Biochemist: The target is an MmcQ/YjbR family DNA-binding protein from Euryhalocaulis: MTLDEFNAACGALQATDLTHPFGPETFIWKVGGKMFAGGSQPAGQGFAKVSFKVPDDTFEILTQEDGVIPAPYMARAKWIQVATADGMANDAIADYLAFSHKTYAAKLTRAKRAELGLD

The starting binder is a nanobody: QVQLVESGGGLVQPGGSLRLSCAASGFTFSNYFMNWYRQVPGQGLEWVTSIFDSEFINYADSVKGRFTVSRDNPKSTVSLQMNSLKPEDTGVYYCMAARSLDLDEQHWGQGTQVTVSS

Co-folded model of the target and the binder:
Amino acid sequence: MTLDEFNAACGALQATDLTHPFGPETFIWKVGGKMFAGGSQPAGQGFAKVSFKVPDDTFEILTQEDGVIPAPYMARAKWIQVATADGMANDAIADYLAFSHKTYAAKLTRAKRAELGLD
Amino acid sequence: QVQLVESGGGLVQPGGSLRLSCAASGFTFSNYFMNWYRQVPGQGLEWVTSIFDSEFINYADSVKGRFTVSRDNPKSTVSLQMNSLKPEDTGVYYCMAARSLDLDEQHWGQGTQVTVSS
Repeated sequence: MTLDEFNAACGALQATDLTHPFGPETFIWKVGGKMFAGGSQPAGQGFAKVSFKVPDDTFEILTQEDGVIPAPYMARAKWIQVATADGMANDAIADYLAFSHKTYAAKLTRAKRAELGLD
Repeated sequence: QVQLVESGGGLVQPGGSLRLSCAASGFTFSNYFMNWYRQVPGQGLEWVTSIFDSEFINYADSVKGRFTVSRDNPKSTVSLQMNSLKPEDTGVYYCMAARSLDLDEQHWGQGTQVTVSS
């Protein structure tokens, strides 16, 4: 998945914001102020390393696959990183991004979800 | 209880060097992303650099190759070595600690003035 593809997939989800808390090379996507995905592009690479939340049992399975690792700095929350170009298919990444988005949107208060149109 | 205290600011000529330091207390330093920001006169707050460990070090394009960030976890300090200083580097430099990548639980220092002038 390219960085542009990652950003398009995250931006298509409802009530999302892109932030750069650690500079222009770090891409942090939020829903209602809660981070649900992160991405960066290694220098000289045609793909982005992308990170997101997966179901807890899926975390144990996926992190045994080539090109998928526990997300640096987020492993305790059961985030994975797709660390290689062929570590995961783009449609699978998009499905997990939607899962991660839903997971963190559900942690918002009822009032905040109603304000953002997230039910 | 949480404290970040910057030091090492001052007046320096263009092309000169300064080393800023930020002393931290009241939290588990090694668990935090450490950041430098600056308030440049006539501009908003500008991100300068971030560090967590040897695998997570980032710089703004305007300072790459001139500034080097480092941290000393046993001493709970983060440092910014500033070389080849330019007048546009003038500003108040702030140390900031964030617990997570989404900047929850931010702690800010009071700032130290850096002035680059002939």

Where do they meet?

Structural biologist: Mostly on target loops, around P21, F22, Y73 and M74, plus M35 on a strand. Numbering runs sequentially along each chain, with no antibody scheme. All structures and effects here are computed predictions, not measurements. Each mutant is compared with the template, meaning the best design so far.

Biochemist: Is binding enhanced by F52L/F56M?

Structural biologist: No, predicted binding is greatly diminished, with no reliable pose. In the template, both CDR2 rings lie against target Y73, and F56 also meets target F22. Leucine and methionine remain hydrophobic but lack flat faces, which may matter against aromatic partners.

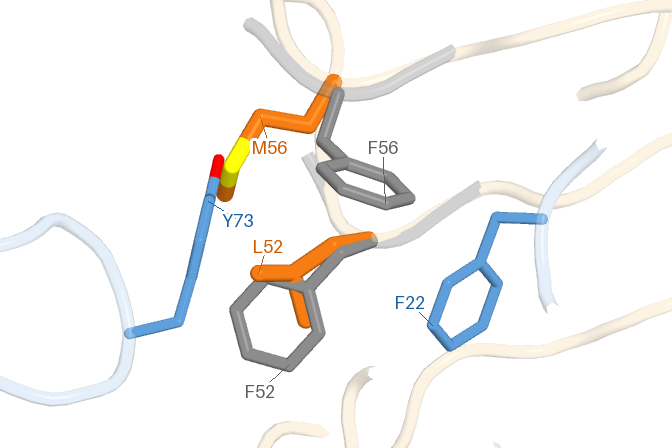
F52L/F56M overlaid on the template pose near target F22 and Y73, with old side chains gray, new ones orange and target residues blue. Here and below, any dashes link polar atoms that lie close in one sampled model; the text counts only contacts that most of the models share.

Biochemist: How does F33Y/L101I compare with the template?

Structural biologist: It falls far short in predicted affinity, and its placement is uncertain. F33 in CDR1 sits against target F22 and Y73, while L101 in CDR3 touches target F22, M35 and M74. An added hydroxyl or a shifted branch point could upset these nonpolar contacts.

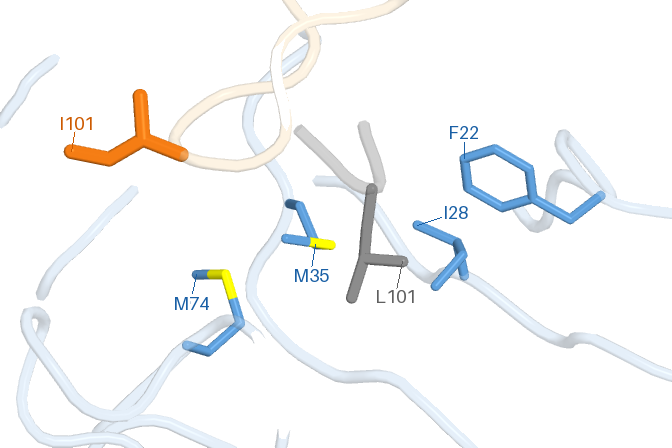
L101I overlaid on the template pose, with target F22, I28, M35 and M74.

Biochemist: Rate D53E/L103K as positive, negative or null for affinity.

Structural biologist: Strongly negative in the prediction, which finds no dependable complex. D53 in CDR2 hydrogen-bonds to target Y73, and a longer acid may overshoot. Lysine also puts charge where CDR3's L103 covers nonpolar target P21 and F22.

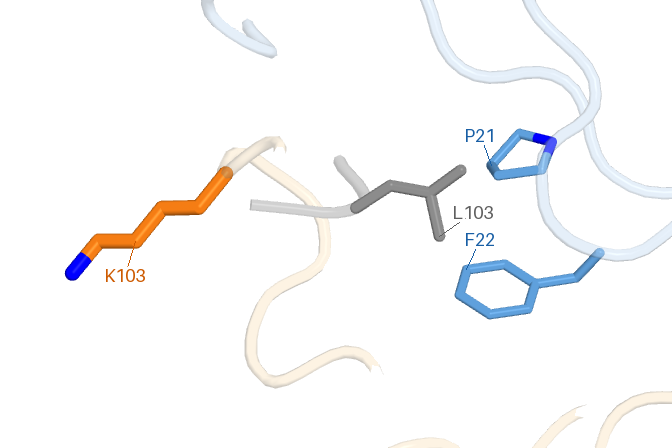
L103K overlaid on the template pose beside target P21 and F22.

Biochemist: Does F33Y/F52L weaken the interaction?

Structural biologist: Yes, severely, as modelled, leaving no trustworthy pose. Two of the rings around target Y73 change together. Both substitutions appear in earlier losing pairs, but neither is tested alone, so blame stays open.

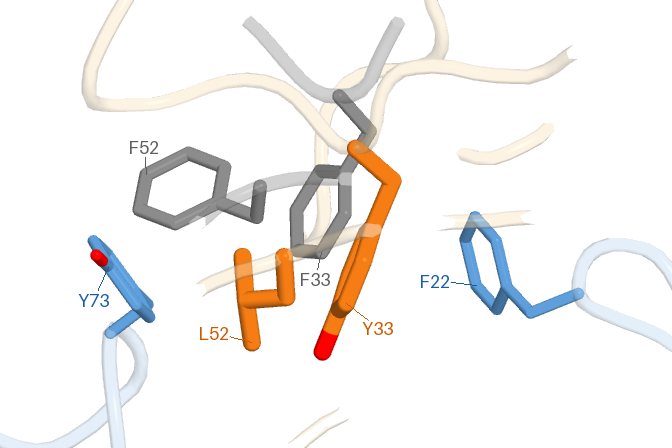
F33Y/F52L with target F22 and Y73.

Biochemist: Tell me whether S50V/N58S leaves binding better or worse.

Structural biologist: Much worse by prediction, with no settled docking. In CDR2, little S50 sits against target F22, while N58 only grazes target F22 and T26. Branched valine may crowd the ring.

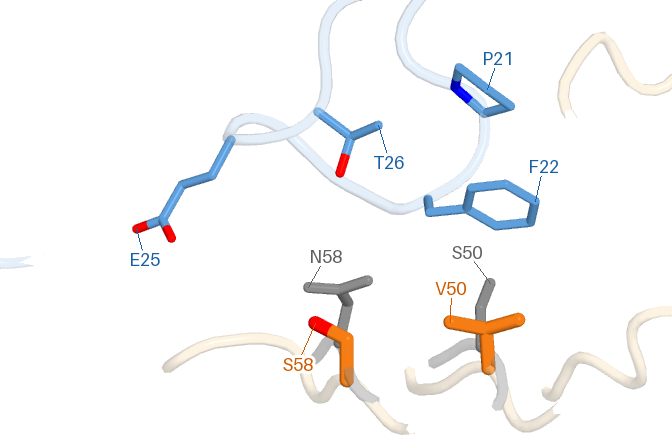
S50V/N58S with target P21, F22, E25 and T26.

Biochemist: How does S50R/F52W look for binding?

Structural biologist: Very poor; computed binding deteriorates and the pose becomes uncertain. Arginine brings bulk and charge to the serine's place against target F22, and tryptophan enlarges the ring against target Y73. Either may need more room than exists.

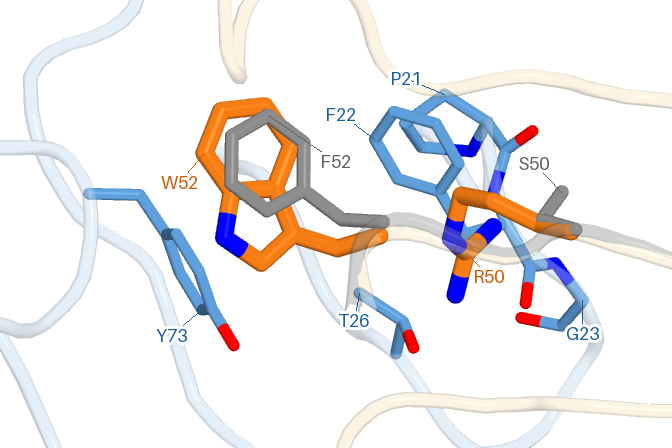
S50R/F52W overlaid on the template pose, with target P21, F22, G23, T26 and Y73.

Biochemist: Does S50Y/D53M enhance binding?

Structural biologist: No, it is predicted to diminish it sharply, with no convincing arrangement. Methionine cannot reproduce the aspartate's hydrogen bond to target Y73. Tyrosine might suit target F22 chemically, but is probably too large for position 50.

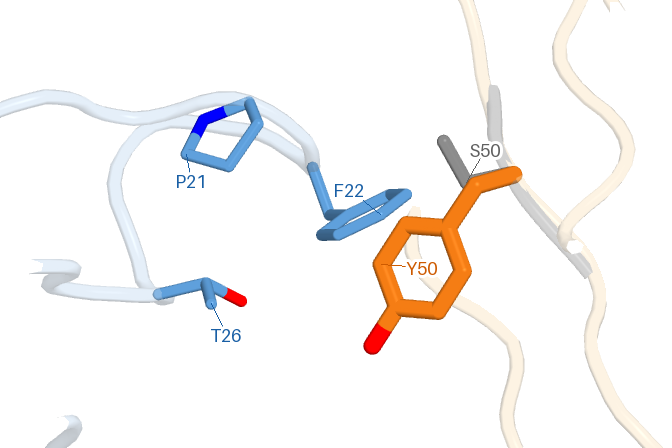
S50Y overlaid on the template pose near target P21, F22 and T26.

Biochemist: How does F33G/D53K measure up against the template?

Structural biologist: It falls well short in modelled affinity and has no reliable placement. Glycine removes the ring touching target F22 and Y73, and lysine replaces a short hydrogen-bond acceptor with a long cation. Both plausibly loosen the hold on that tyrosine.

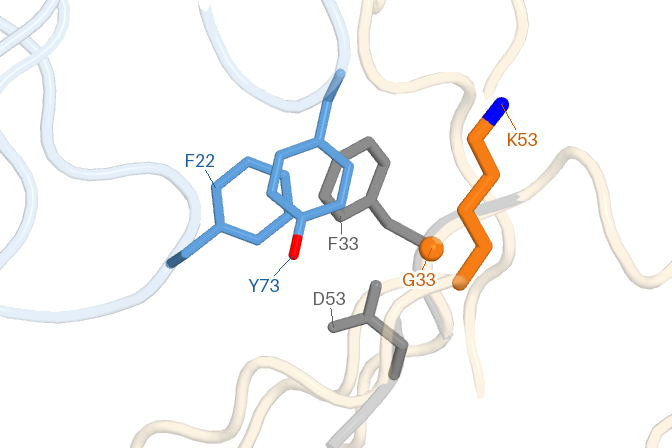
F33G/D53K overlaid on the template pose, with target F22 and Y73.

Biochemist: Is A98I/S100F positive, negative or null for affinity?

Structural biologist: Positive, most likely, and it becomes the template. In CDR3, A98 makes no steady contact and S100 merely brushes target F22. Now I98 meets that ring, and F100 lies against target F22, M35, Y73 and M74.

The pose shifts: binder L101 leaves target F22 and M35, and binder D102 also leaves M35. Binder L103 picks up that methionine, while binder D104 gains a salt bridge to target K34. Filling underused hydrophobic space probably helps, though neither substitution can take the credit alone.

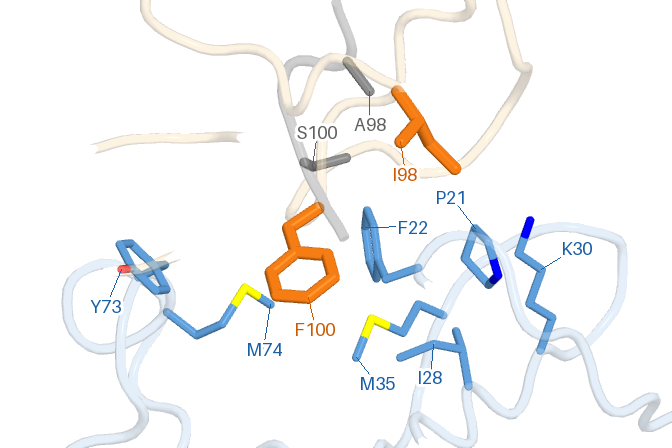
A98I/S100F with target P21, F22, I28, K30, M35, Y73 and M74.

Biochemist: Does S50L/L103A weaken binding relative to this new template?

Structural biologist: Yes, the predicted interaction weakens drastically, with no credible pose. Leucine adds bulk against target F22, while alanine is probably too short to keep L103's present contacts with target K30 and M35.

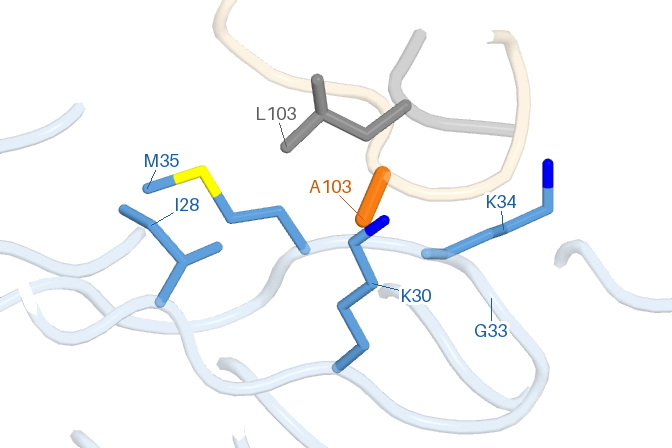
L103A overlaid on the template pose near target I28, K30, G33, K34 and M35.

Biochemist: Is binding better or worse with F56M/L101Y?

Structural biologist: Far worse, as computed, and the docking is unresolved. Methionine again removes the ring against target F22 and Y73. L101 now rests on target M74 and A77, where a larger, partly polar tyrosine may fit badly.

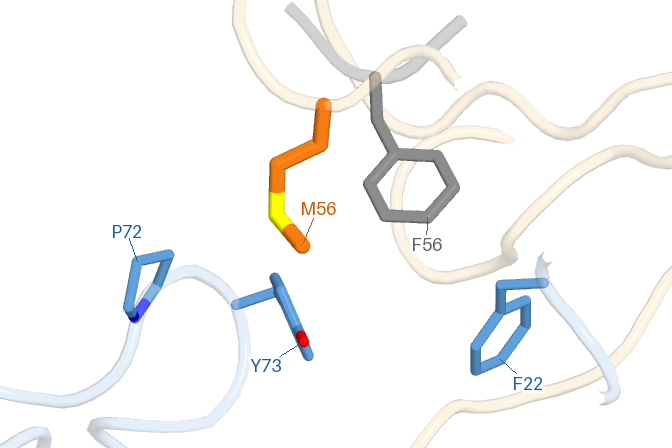
F56M with target F22, P72 and Y73.

Biochemist: How does N35Y/F56L look?

Structural biologist: Very poor in predicted binding, with no dependable pose. Binder N35 in CDR1 only skims target P21 and F22, but that need not mean a tyrosine fits. Leucine also gives up F56's aromatic contact with target F22 and Y73.

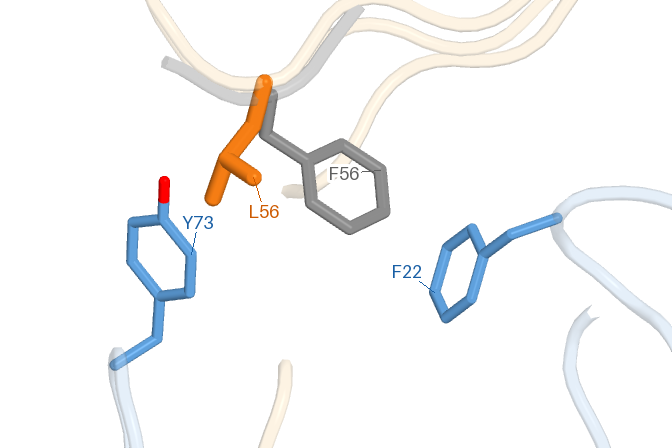
F56L overlaid on the template pose beside target F22 and Y73.

Biochemist: Is binding enhanced by F33M/F56L?

Structural biologist: No, modelled binding is heavily diminished and no pose is convincing. Both original rings touch target F22 and Y73. The replacements are still greasy, so hydrophobicity alone seems insufficient for this pair.

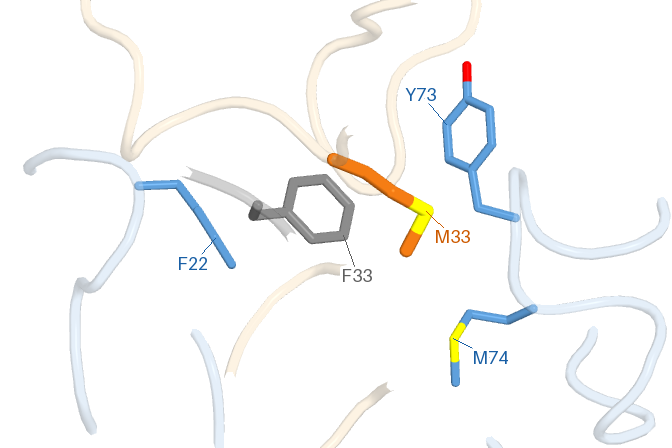
F33M with target F22, Y73 and M74.

Biochemist: How does F56Y/D104N compare in affinity?

Structural biologist: It falls short in the prediction, though a pose survives. Y56 keeps target Y73 but loses target F22, as does binder S50. Neutral N104 trades the salt bridge to target K34 for a contact with target G33. Either the lost packing or the lost charge could explain the decline.

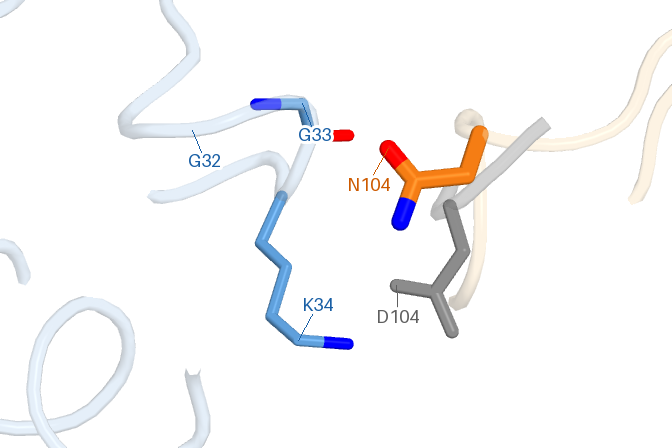
D104N with target G32, G33 and K34.

Biochemist: How would you rate S50I/E55L?

Structural biologist: Strongly negative, most likely, with no reliable complex predicted. E55 in CDR2 hardly reaches target Y73, so its contacts explain little. Isoleucine against target F22 fits a pattern: every larger residue at binder position 50 accompanies a large loss, though always with a second substitution.

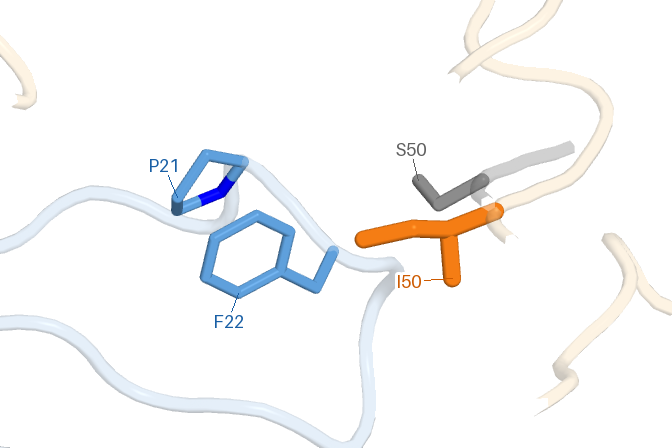
S50I beside target P21 and F22.

Biochemist: Does L103F/D104Q weaken the interaction?

Structural biologist: No, it is essentially unaffected in the prediction, and the template stays. Where L103 touches target K30 and M35, F103 meets target F22 and M35 and hydrogen-bonds to K30 through backbone. Q104 touches target K34 without the salt bridge. A gain and a loss may cancel.

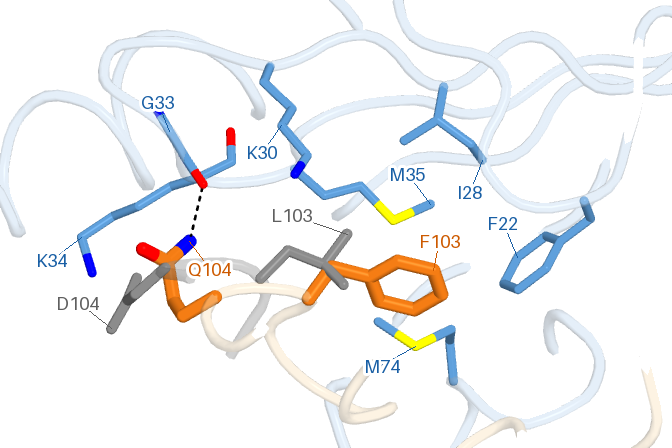
L103F/D104Q with target F22, I28, K30, G33, K34, M35 and M74.

Biochemist: Tell me whether N58K/L103F binds better or worse.

Structural biologist: Better, by prediction, and it becomes the template. F103 trades the leucine's contact with target K30 for target F22 and I28, keeping M35. Binder D104 switches its salt bridge from target K34 to K30. Like the asparagine before it, K58 only grazes the target, at F22 and now T26. Broader packing with the acid retained is a plausible cause, but N58K may contribute.

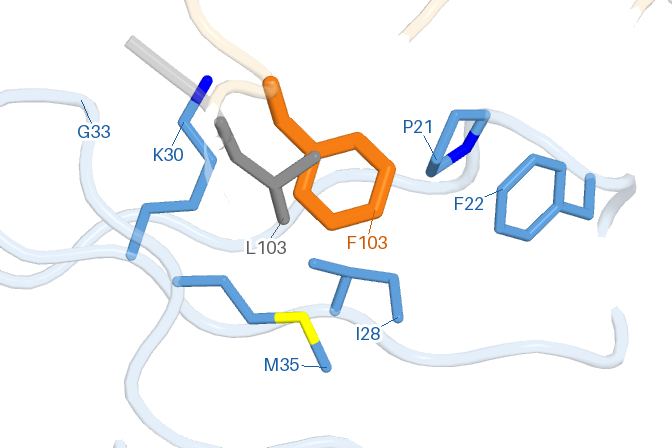
L103F with target P21, F22, I28, K30, G33 and M35.

Biochemist: How does F56L/I98F look for binding?

Structural biologist: Very poor; computed binding deteriorates and the placement is unclear. Once more, leucine replaces the ring against target F22 and Y73. In this template I98 just brushes target P21, so its contacts say little about whether phenylalanine fits.

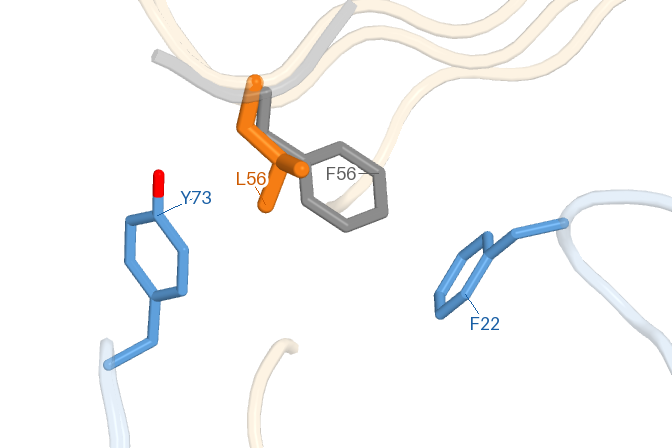
F56L overlaid on the template pose, with target F22 and Y73.

Biochemist: Does F33E/F103Y enhance binding?

Structural biologist: No, predicted binding is greatly diminished, without a trustworthy pose. Glutamate puts charge against target F22 and Y73, and tyrosine adds a hydroxyl where F103 meets target F22, I28 and M35. Both could make burial costly.

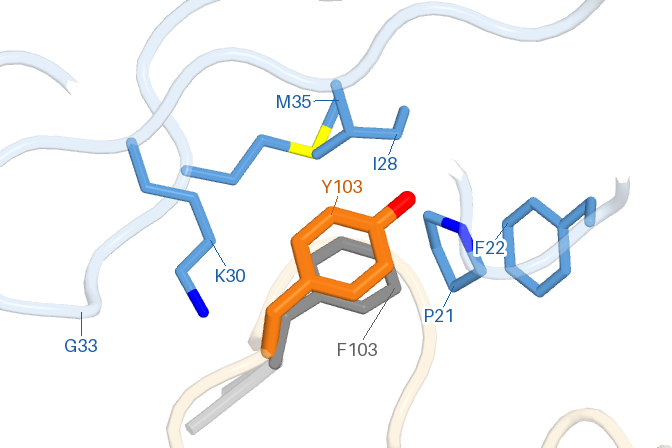
F103Y overlaid on the template pose near target P21, F22, I28, K30, G33 and M35.

Biochemist: Which design comes out best?

Structural biologist: The one carrying N58K/A98I/S100F/L103F: QVQLVESGGGLVQPGGSLRLSCAASGFTFSNYFMNWYRQVPGQGLEWVTSIFDSEFIKYADSVKGRFTVSRDNPKSTVSLQMNSLKPEDTGVYYCMAIRFLDFDEQHWGQGTQVTVSS

It is predicted to bind far better than the start, with moderate confidence in the interface.

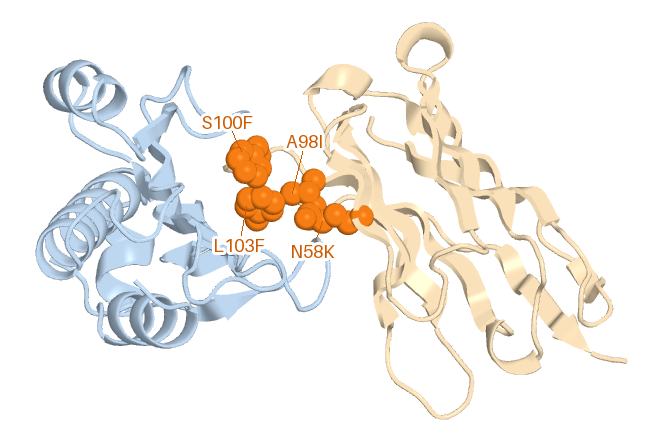
The final complex, with the target pale blue, the binder pale orange and side chains that differ from the start as orange spheres.

Biochemist: So what does this target want from a binder?

Structural biologist: The predictions favor aromatic rings around its F22 and Y73: binder F33, F52 and F56, plus framework W47. Binder D53 supplies a hydrogen bond to target Y73, framework Y37 another to the backbone of target P21, and small S50 seems to leave room for target F22.

In CDR3 they favor broad hydrophobic cover, with F100 on target M35 and M74, L101 on target M74 and W79, and F103 on target F22, I28 and M35. An acid at binder position 104 can pair with a nearby target lysine.

They argue against enlarging binder position 50, replacing D53, removing the rings or adding polar groups to the nonpolar contacts. Since every mutant carries two substitutions, each single-position preference remains an inference.